Antibody variants against THAP domain-containing protein 1

The target is THAP domain-containing protein 1 from Pseudocrenilabrinae, possibly a single domain of it.

Target sequence: MDRTCCVVGCNVRSHDREGKKLDNGLSFHRFPSWRQREGSHVSDSTKQRRQAWIAAVRRADIEFSAIPSFLLVCSRHFLSGEF

Starting antibody Fv, numbered sequentially along each chain: VH: QVQLQESGPGLVQPSQSLSITCTVSGFSITNKFIHWVRQSPGKGLEWLGVIGSGGYIGYNAAFISRLSISKDNSKSQVFFKMNSLQTNDTAIYFCVRISYGYDAIDYWGQGTLVTVSA VL: DVLMTQTPLSLPVSLGDQASISCRSSQTLLDFDGSNDLEWYLQKPGQSPKLLIYKASNRASGVPDRFSGSGSGTDFTLKISRVEAADLGVYYCFQSLVLPFTFGGGTKLEIK

Co-folded model of the target and the binder:
């Protein structure tokens, strides 16, 4: 399955044009969910993390309540703690 | 009124390339995801790929070696190109839009029939 | 890839009957928000598919309430309480959780 990083300006992929999996050590992750029913501490923390991801990817076609399930962020963006 | 309309060659010989243009009206494609789907007798409905803003492109792995999707936001056009066609690529090809806020296809183009025949 | 299996392949009915169509996925379609990323489409002869149900159970705009979707996880059902002539055609389930998006093989609803 070919995967594409949705961070604007990144667009790193999991496969090359010939369909071969790239051996780049990257993993691809979905946007974190907002977990509202596990107490206010969890709700605030997970909301804040989801908002941070939205800000970091800089996409004009998403918002907090409207993120397509197929959008992924590659693990290269986790090195600085930005995510 | 939202419309997507595909324009393709109709008949293609084996080993040749297919080019289809999806012309969109009633919304801007700049900040929308446009997907491609085909329907064939042998495999039914198959998702082929997606293009979005910011250079985002996703392909079905079965087609990645021969498929290219691009767009021109100012012309409201999305382009589909597939190389090395074979007879089992005979299908109706659709461009489609995913609904804002959820992942359902809310608008389908009318489809363009592509027949691959020697 | 998520395999989508529809049954039956053909469903002959009389007008006014109830119809029931099953769709099973090879993995759960339950999303993080508790919804299921499963859609139903109707394709009438000579037309493009049209959305009937999204998120397993929500009717799209203009879809009569005699259409209902249910199920969760891997098992989903579309029911039509009173079949009308306008309901004839091929019904497809569709998963929109992960790429590649995948469709069921279709169920043809036709007159006995």

Every structure and outcome here is a computed prediction, and none is a laboratory measurement.

1. Q: What happens in VH CDR-H3 with serine in place of Tyr100, alanine in place of Gly101 and asparagine in place of Asp103? A: The trio is predicted to be tolerated, with no real gain, so the starting design stays the baseline. Ser100 rests against the target's Ala66, which tyrosine only grazed, while Ala101 loses glycine's faint contacts. Asn103 still hydrogen-bonds to the target's Ser69, though no longer to its backbone. Small gains and losses may cancel.

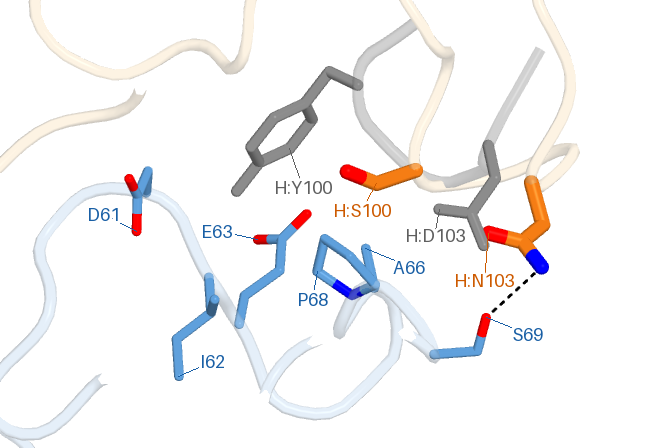
VH asparagine in place of Asp103 and serine in place of Tyr100 are shown near the target's Asp61, Ala66, Pro68 and Ser69, with old side chains gray, new ones orange and target residues blue. Throughout, dashed lines are the polar contacts of just the one model drawn; a bond that most other predictions lack is treated as absent in the text.

2. Q: What about aspartate in place of VH Ser53 (CDR-H2), tryptophan in place of VH Tyr100 and tyrosine in place of VL Leu99 (CDR-L3)? A: This variant falls far behind in the prediction, with no reliable bound arrangement. Ser53 hydrogen-bonds to the target's Arg59 and Asp61, and an aspartate there might repel Asp61. The two larger rings could also crowd the interface, so the blame cannot be assigned.

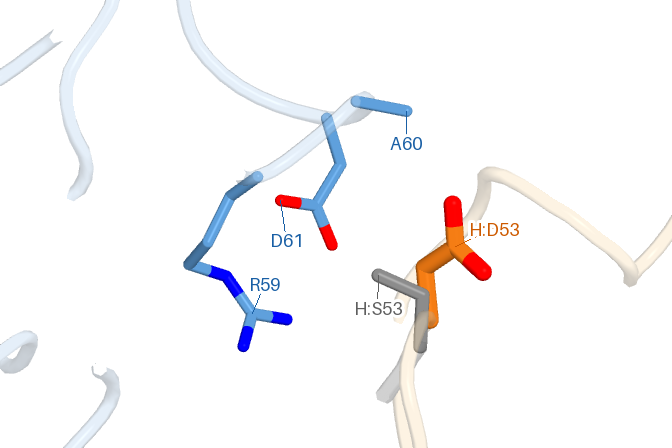
VH aspartate in place of Ser53 is laid onto the baseline's pose beside the target's Arg59, Ala60 and Asp61.

3. Q: How does alanine in place of VH Gly101 fare alone? A: It is expected to reduce affinity. The alanine only brushes the target's Ala66, and although VH Tyr100 now meets the target's Pro68, VH Asp103 loses its hydrogen bonds to Ser69. The added methyl may shift the loop, a cost that the accompanying edits in variant 1 could have masked.

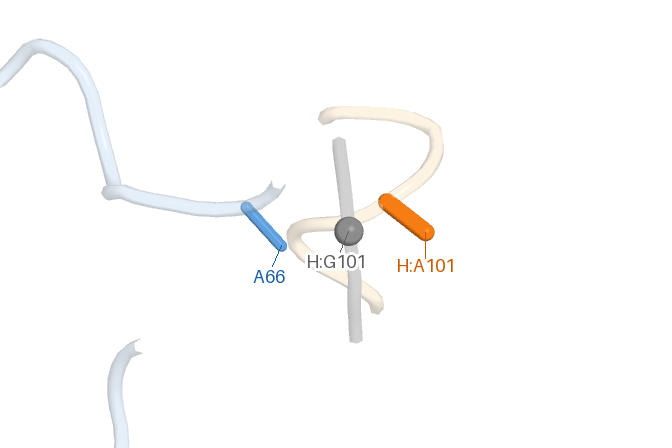
VH alanine in place of Gly101 is shown with the target's Ala66.

4. Q: And asparagine in place of VL Ser96, in CDR-L3? A: The edit is predicted to be severely damaging. Ser96 hydrogen-bonds through its backbone to the target's Ser69, while the variant has no dependable pose. Asparagine has the same backbone groups, so the contacts leave this result unexplained.

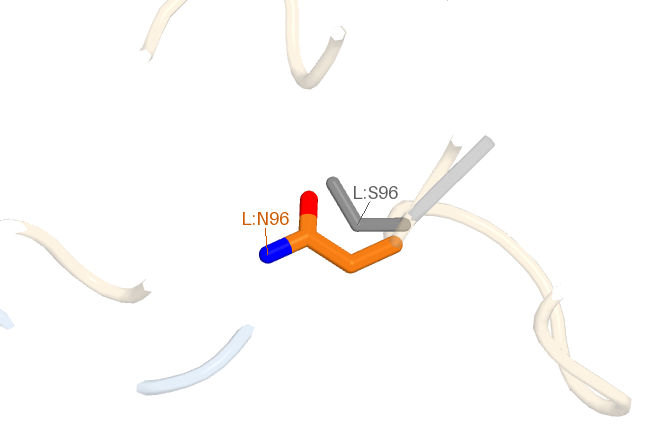
VL asparagine in place of Ser96 is shown, with no target residue near enough to draw.

5. Q: Suppose we put arginine in place of VH Gly58 (CDR-H2), glutamate in place of VL Asp31 (CDR-L1) and valine in place of VL Leu99? A: A large drop in affinity is expected, and the model cannot place the antibody with confidence. Gly58 lies by the target's Asp2, Thr4 and Arg13, perhaps with little room for arginine. Lengthening Asp31 could upset its salt bridge to the target's Arg30, and valine may fall short of Phe70, which leucine reaches. Any of these could contribute.

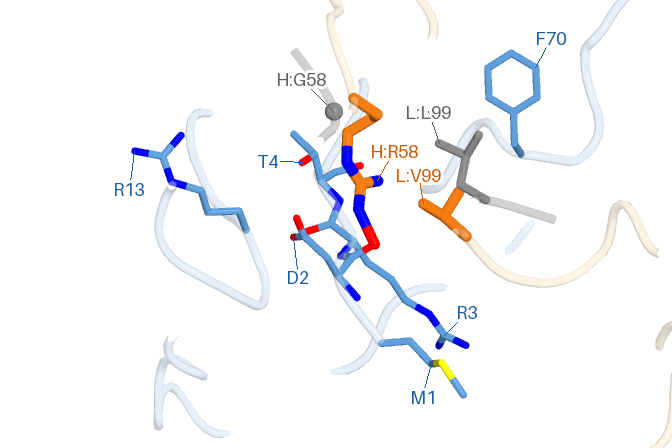
VH arginine in place of Gly58 and VL valine in place of Leu99 are shown with the target's Asp2, Thr4, Arg13 and Phe70.

6. Q: What follows from methionine in place of VH Phe33 (CDR-H1), with arginine in place of Leu97 and leucine in place of Phe101 in VL CDR-L3? A: The variant comes out far behind, and no convincing complex is predicted. In the baseline, both phenylalanines lie against the target's Phe70, and Phe33 also touches Arg59, Asp61, Pro68 and Leu71. Removing both rings plausibly weakens this hydrophobic cluster. Arg97 may also sit poorly near the target's positively charged Arg30.

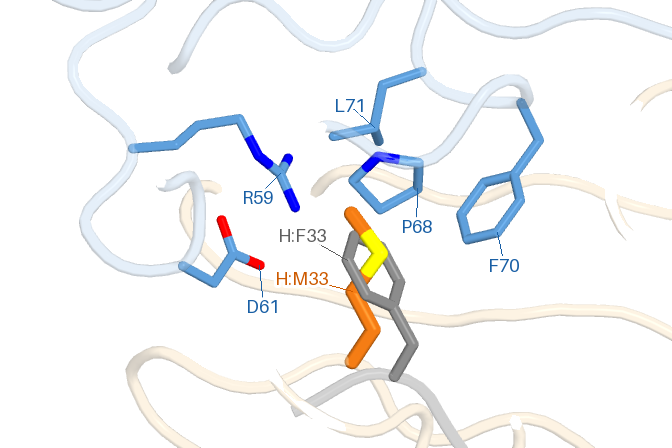
VH methionine in place of Phe33 is shown among the target's Arg59, Asp61, Pro68, Phe70 and Leu71.

7. Q: Does phenylalanine in place of VH Tyr102, in CDR-H3, make a difference? A: Predicted affinity is essentially unchanged, and the baseline stands. Neither ring makes lasting contact with the target, so the hydroxyl appears dispensable in this setting.

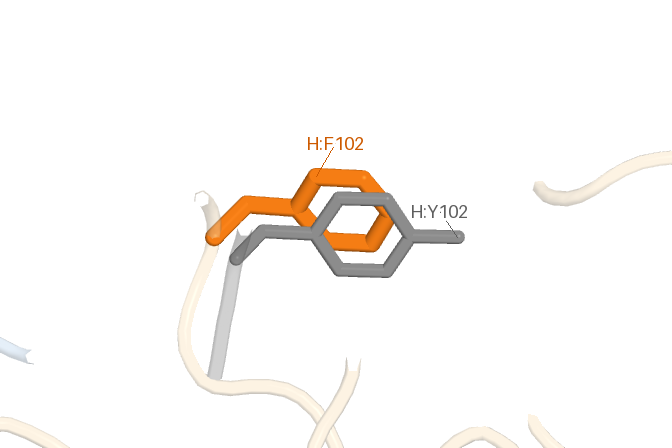
VH phenylalanine in place of Tyr102 is shown, with no target residue within drawing range.

8. Q: What does threonine in place of VL Phe32, in CDR-L1, do? A: It is expected to enhance affinity, and this variant becomes the baseline. Phenylalanine leaned on the target's Arg30 and Ser33, whereas threonine hydrogen-bonds to Ser33 through its own backbone. A smaller, polar side chain may let the loop settle against this polar patch.

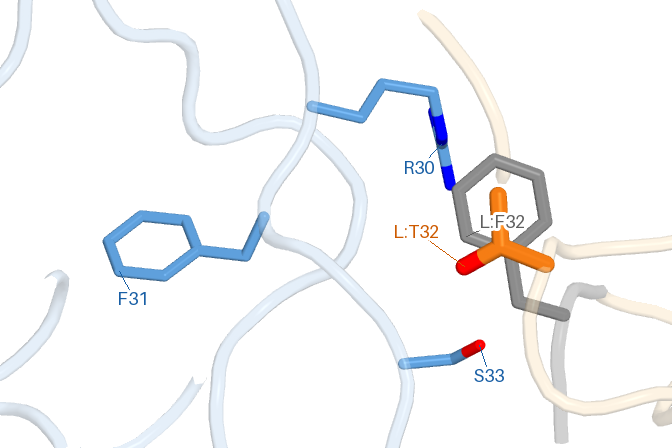
VL threonine in place of Phe32 is shown beside the target's Arg30, Phe31 and Ser33.

9. Q: Now what of phenylalanine in place of Tyr102 and glutamate in place of Ala104 in VH CDR-H3, with serine in place of VL Thr32? A: The variant comes out ahead in the prediction, and all three edits carry forward. Phe102 now nestles against the target's Ala66, Ile67 and Pro68, and VH Tyr100 gains contact with Pro68 and Phe70. Glu104, like alanine, has no steady partner on the target, and Ser32 only skims Ser33. The new hydrophobic packing may outweigh the loss of VH Asp103's hydrogen bonds to Ser69. Since Phe102 alone was neutral in variant 7, the credit belongs to the combination.

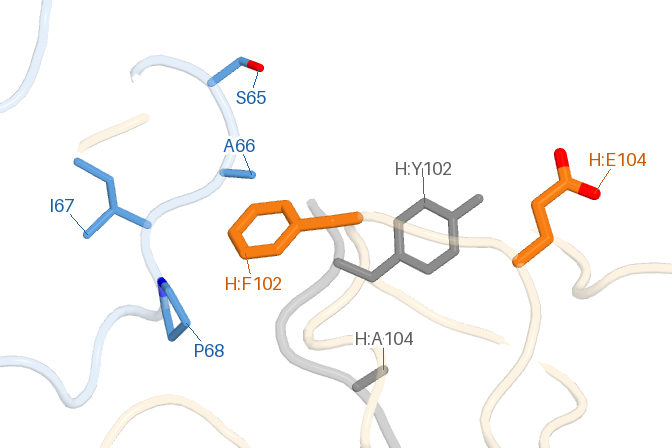
VH phenylalanine in place of Tyr102 and glutamate in place of Ala104 are shown with the target's Ser65, Ala66, Ile67 and Pro68.

10. Q: How do phenylalanine in place of VH Tyr56 (CDR-H2), phenylalanine in place of VH Tyr100 and isoleucine in place of VL Leu99 perform? A: Together they are predicted to be damaging. Phe56 keeps tyrosine's contacts with the target's Thr4, Cys6, Phe70 and Leu71 and adds Arg59, while Ile99 still meets Phe70. However, Phe100 lets go of Pro68, and VH Phe33 loses Arg59. These modest shifts suggest a poorer fit without identifying which edit causes it.

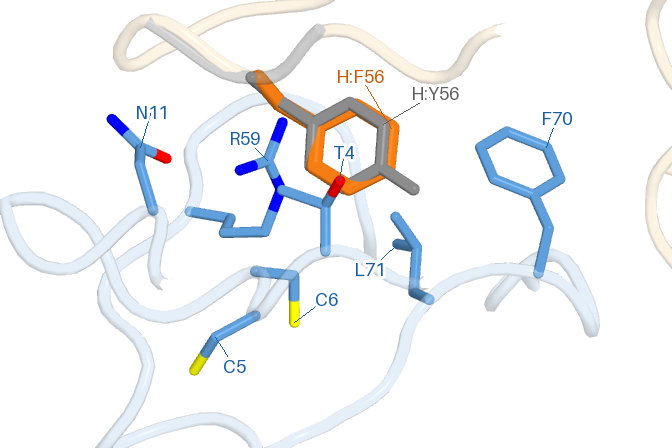
VH phenylalanine in place of Tyr56 is shown among the target's Thr4, Cys6, Arg59, Phe70 and Leu71.

11. Q: What if we combine glycine in place of VH Ser53 with tyrosine in place of VL Ser96 and aspartate in place of VL Leu97? A: The set is predicted to be advantageous and forms the new baseline. Asp97 makes a salt bridge with the target's Arg30, which leucine merely touched, and VL Asp31 switches from Arg30 to a hydrogen bond with Ser69. Gly53 keeps only a backbone bond to the target's Arg59, and positions 96 and 97 both give up their backbone bonds to Ser69. The new charge pairing may repay those losses, though no variant isolates it. Accepting tyrosine at 96 also argues against bulk alone as asparagine's problem in variant 4.

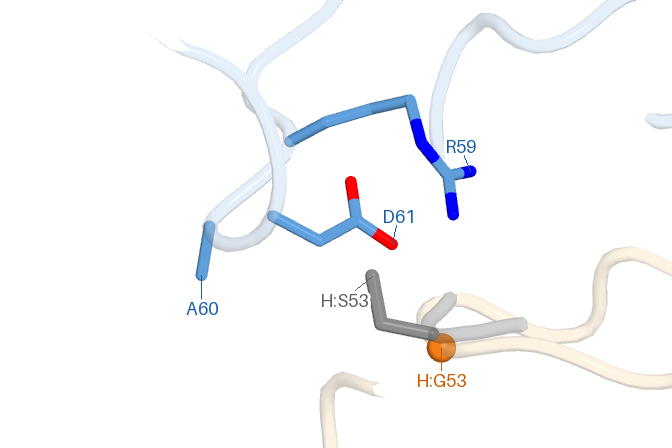
VH glycine in place of Ser53 is shown beside the target's Arg59, Ala60 and Asp61.

12. Q: Where do tryptophan in place of VH Tyr56, tyrosine in place of VH Phe102 and proline in place of VL Leu99 lead? A: They land far behind the baseline in the prediction. Trp56 adds a hydrogen bond to the backbone of the target's Thr4, and Pro99 touches Met1 as well as Phe70. But Tyr102 leaves Ile67 and Pro68 for Ser65 and Ala66, VH Ile57 loses its bond to Arg13, and VH Ile64 and Ser65 part from Arg17. The local gains may come at the price of displacing neighbouring contacts.

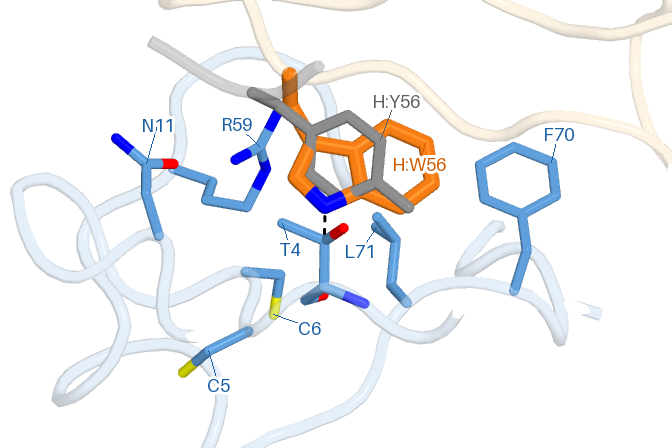
VH tryptophan in place of Tyr56 is shown with the target's Thr4, Cys6, Arg59, Phe70 and Leu71.

13. Q: What comes of tryptophan in place of Gly53 and serine in place of Ile57 in VH CDR-H2, plus tyrosine in place of VL Asp31? A: Affinity is expected to fall. Trp53 keeps the backbone bond to the target's Arg59 and spreads over Val8, Ala60 and Asp61, while Ser57 preserves the backbone bonds to Thr4 and Arg13. Tyr31 trades the bond to Ser69 for one to the backbone of the target's Phe31, and VH Tyr59 loses Arg17. The extra surface apparently does not offset what is given up.

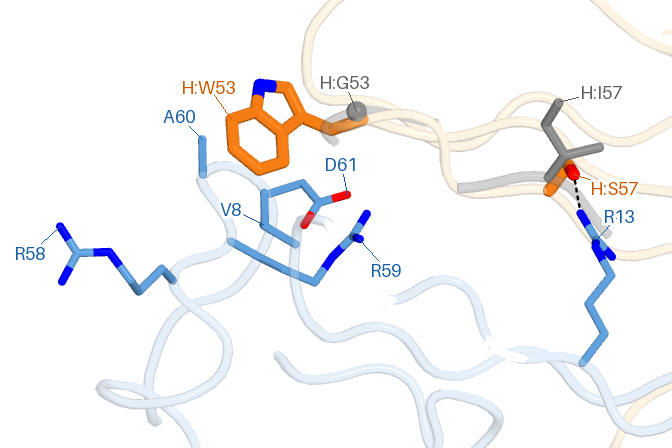
VH tryptophan in place of Gly53 and serine in place of Ile57 are shown near the target's Val8, Arg13, Arg59 and Asp61.

14. Q: And tryptophan in place of VH Gly52 (CDR-H2), glutamine in place of VH Ile57 and threonine in place of VL Asp31? A: This combination is predicted to be damaging. Glycine hardly reached the target's Arg59, whereas Trp52 presses on Arg59, Ile62 and Leu71. Yet VH Tyr56 loses Phe70 and VH Phe33 loses Asp61, perhaps pushed aside by the large ring. Gln57 retains its backbone bonds, but Thr31 no longer hydrogen-bonds to the target's Ser69.

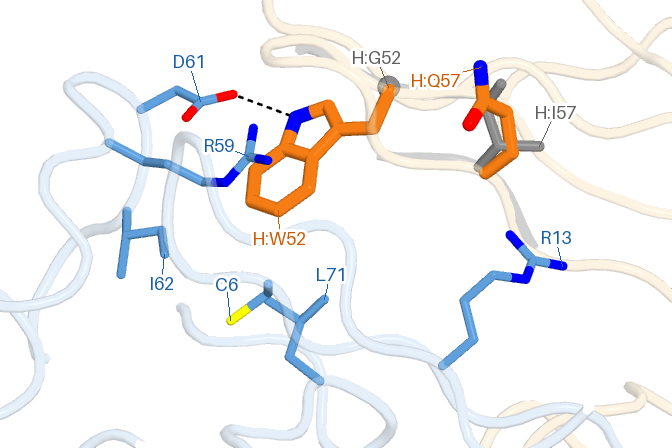
VH tryptophan in place of Gly52 and glutamine in place of Ile57 are shown with the target's Arg13, Arg59, Ile62 and Leu71.

15. Q: What is the effect of isoleucine in place of VH Gly58, with phenylalanine in place of Leu99 and threonine in place of Pro100 in VL CDR-L3? A: The prediction is a sharp reduction in affinity. Phe99 abandons the target's Phe70 for Met1, Arg3 and Leu72, and VL Asp31 loses its bond to Ser69. Ile58 makes only glancing contact, and Thr100 touches the target's Met1 as proline did. A rearranged CDR-L3 is one possible cause, though variant 5 also replaced Gly58 and fared poorly.

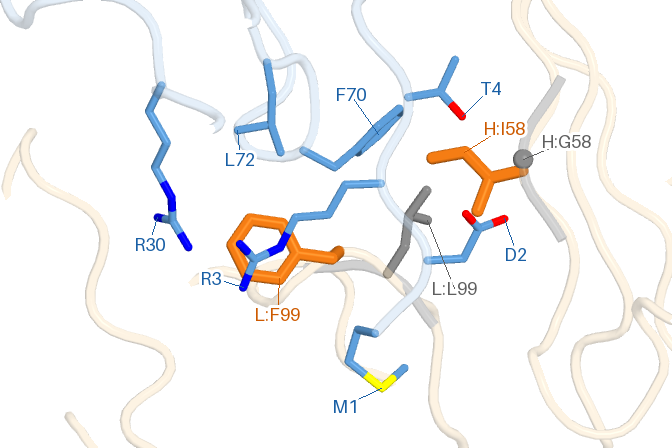
VL phenylalanine in place of Leu99 and VH isoleucine in place of Gly58 are shown with the target's Met1, Arg3, Thr4, Phe70 and Leu72.

16. Q: How does glutamine in place of VH Tyr59, in CDR-H2, compare? A: It comes out level in the prediction and is not carried forward. Packing on the target's Arg17 gives way to a hydrogen bond with Arg13, while VH Ile57 loses its own bond to Arg13 and VH Ile64 stops packing on Arg17. This looks like an even exchange.

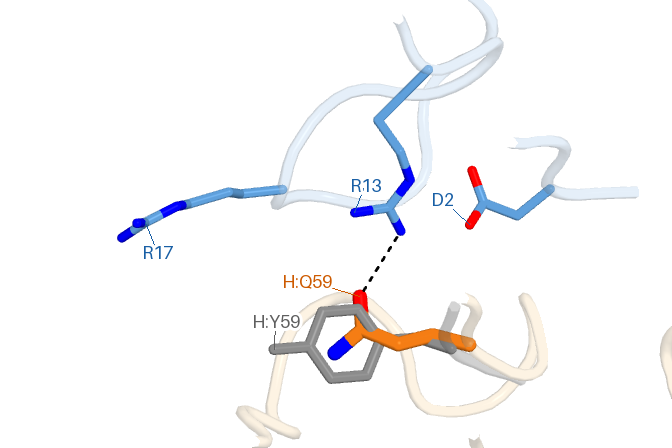
VH glutamine in place of Tyr59 is shown near the target's Asp2, Arg13 and Arg17.

The best design overall is variant 11, which comes out far ahead of the start and has a confidently predicted interface. It differs from the start by Gly53, Phe102 and Glu104 in VH and Ser32, Tyr96 and Asp97 in VL.

Its sequence: VH: QVQLQESGPGLVQPSQSLSITCTVSGFSITNKFIHWVRQSPGKGLEWLGVIGGGGYIGYNAAFISRLSISKDNSKSQVFFKMNSLQTNDTAIYFCVRISYGFDEIDYWGQGTLVTVSA VL: DVLMTQTPLSLPVSLGDQASISCRSSQTLLDSDGSNDLEWYLQKPGQSPKLLIYKASNRASGVPDRFSGSGSGTDFTLKISRVEAADLGVYYCFQYDVLPFTFGGGTKLEIK

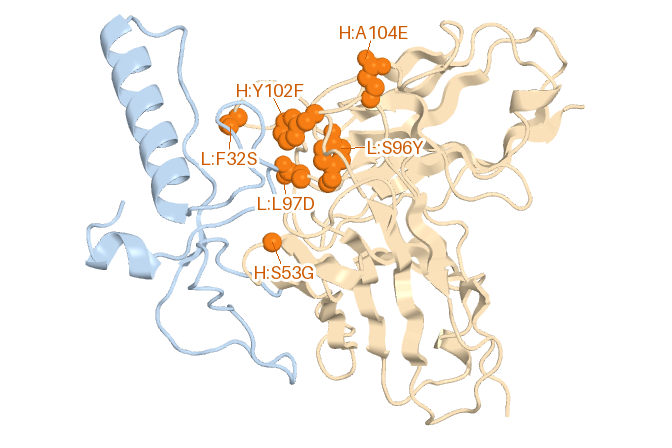
The whole final complex is shown with the target pale blue, the antibody pale orange and the side chains that differ from the start as orange spheres.

What, then, does this target want? The predictions favor aromatic and hydrophobic cover for its stretch from Ala66 to Leu71. VH Phe33, Tyr56 and Tyr100 and VL Leu99 and Phe101 surround the target's Phe70, while VH Phe102 covers Ala66, Ile67 and Pro68.

Around that core they favor polar partners: VL Asp97 for the target's Arg30, VL Asp31 and Asp37 for Ser69, and a small polar residue at VL 32. Backbone hydrogen bonds run from VH Gly53, Gly54 and Ile57 to the target's Arg59, Asn11, Thr4 and Arg13, and from the VH framework to Arg17. Small residues at VH 52, 53 and 58 appear to suit this close approach.

The predictions disfavor alanine alone at VH 101 and asparagine at VL 96. They also caution against adding bulk to CDR-H2, removing the rings around the target's Phe70, or replacing VL Asp31 or Leu99, although those edits appear only in combinations. Extra contacts tend not to pay when existing ones are lost around them.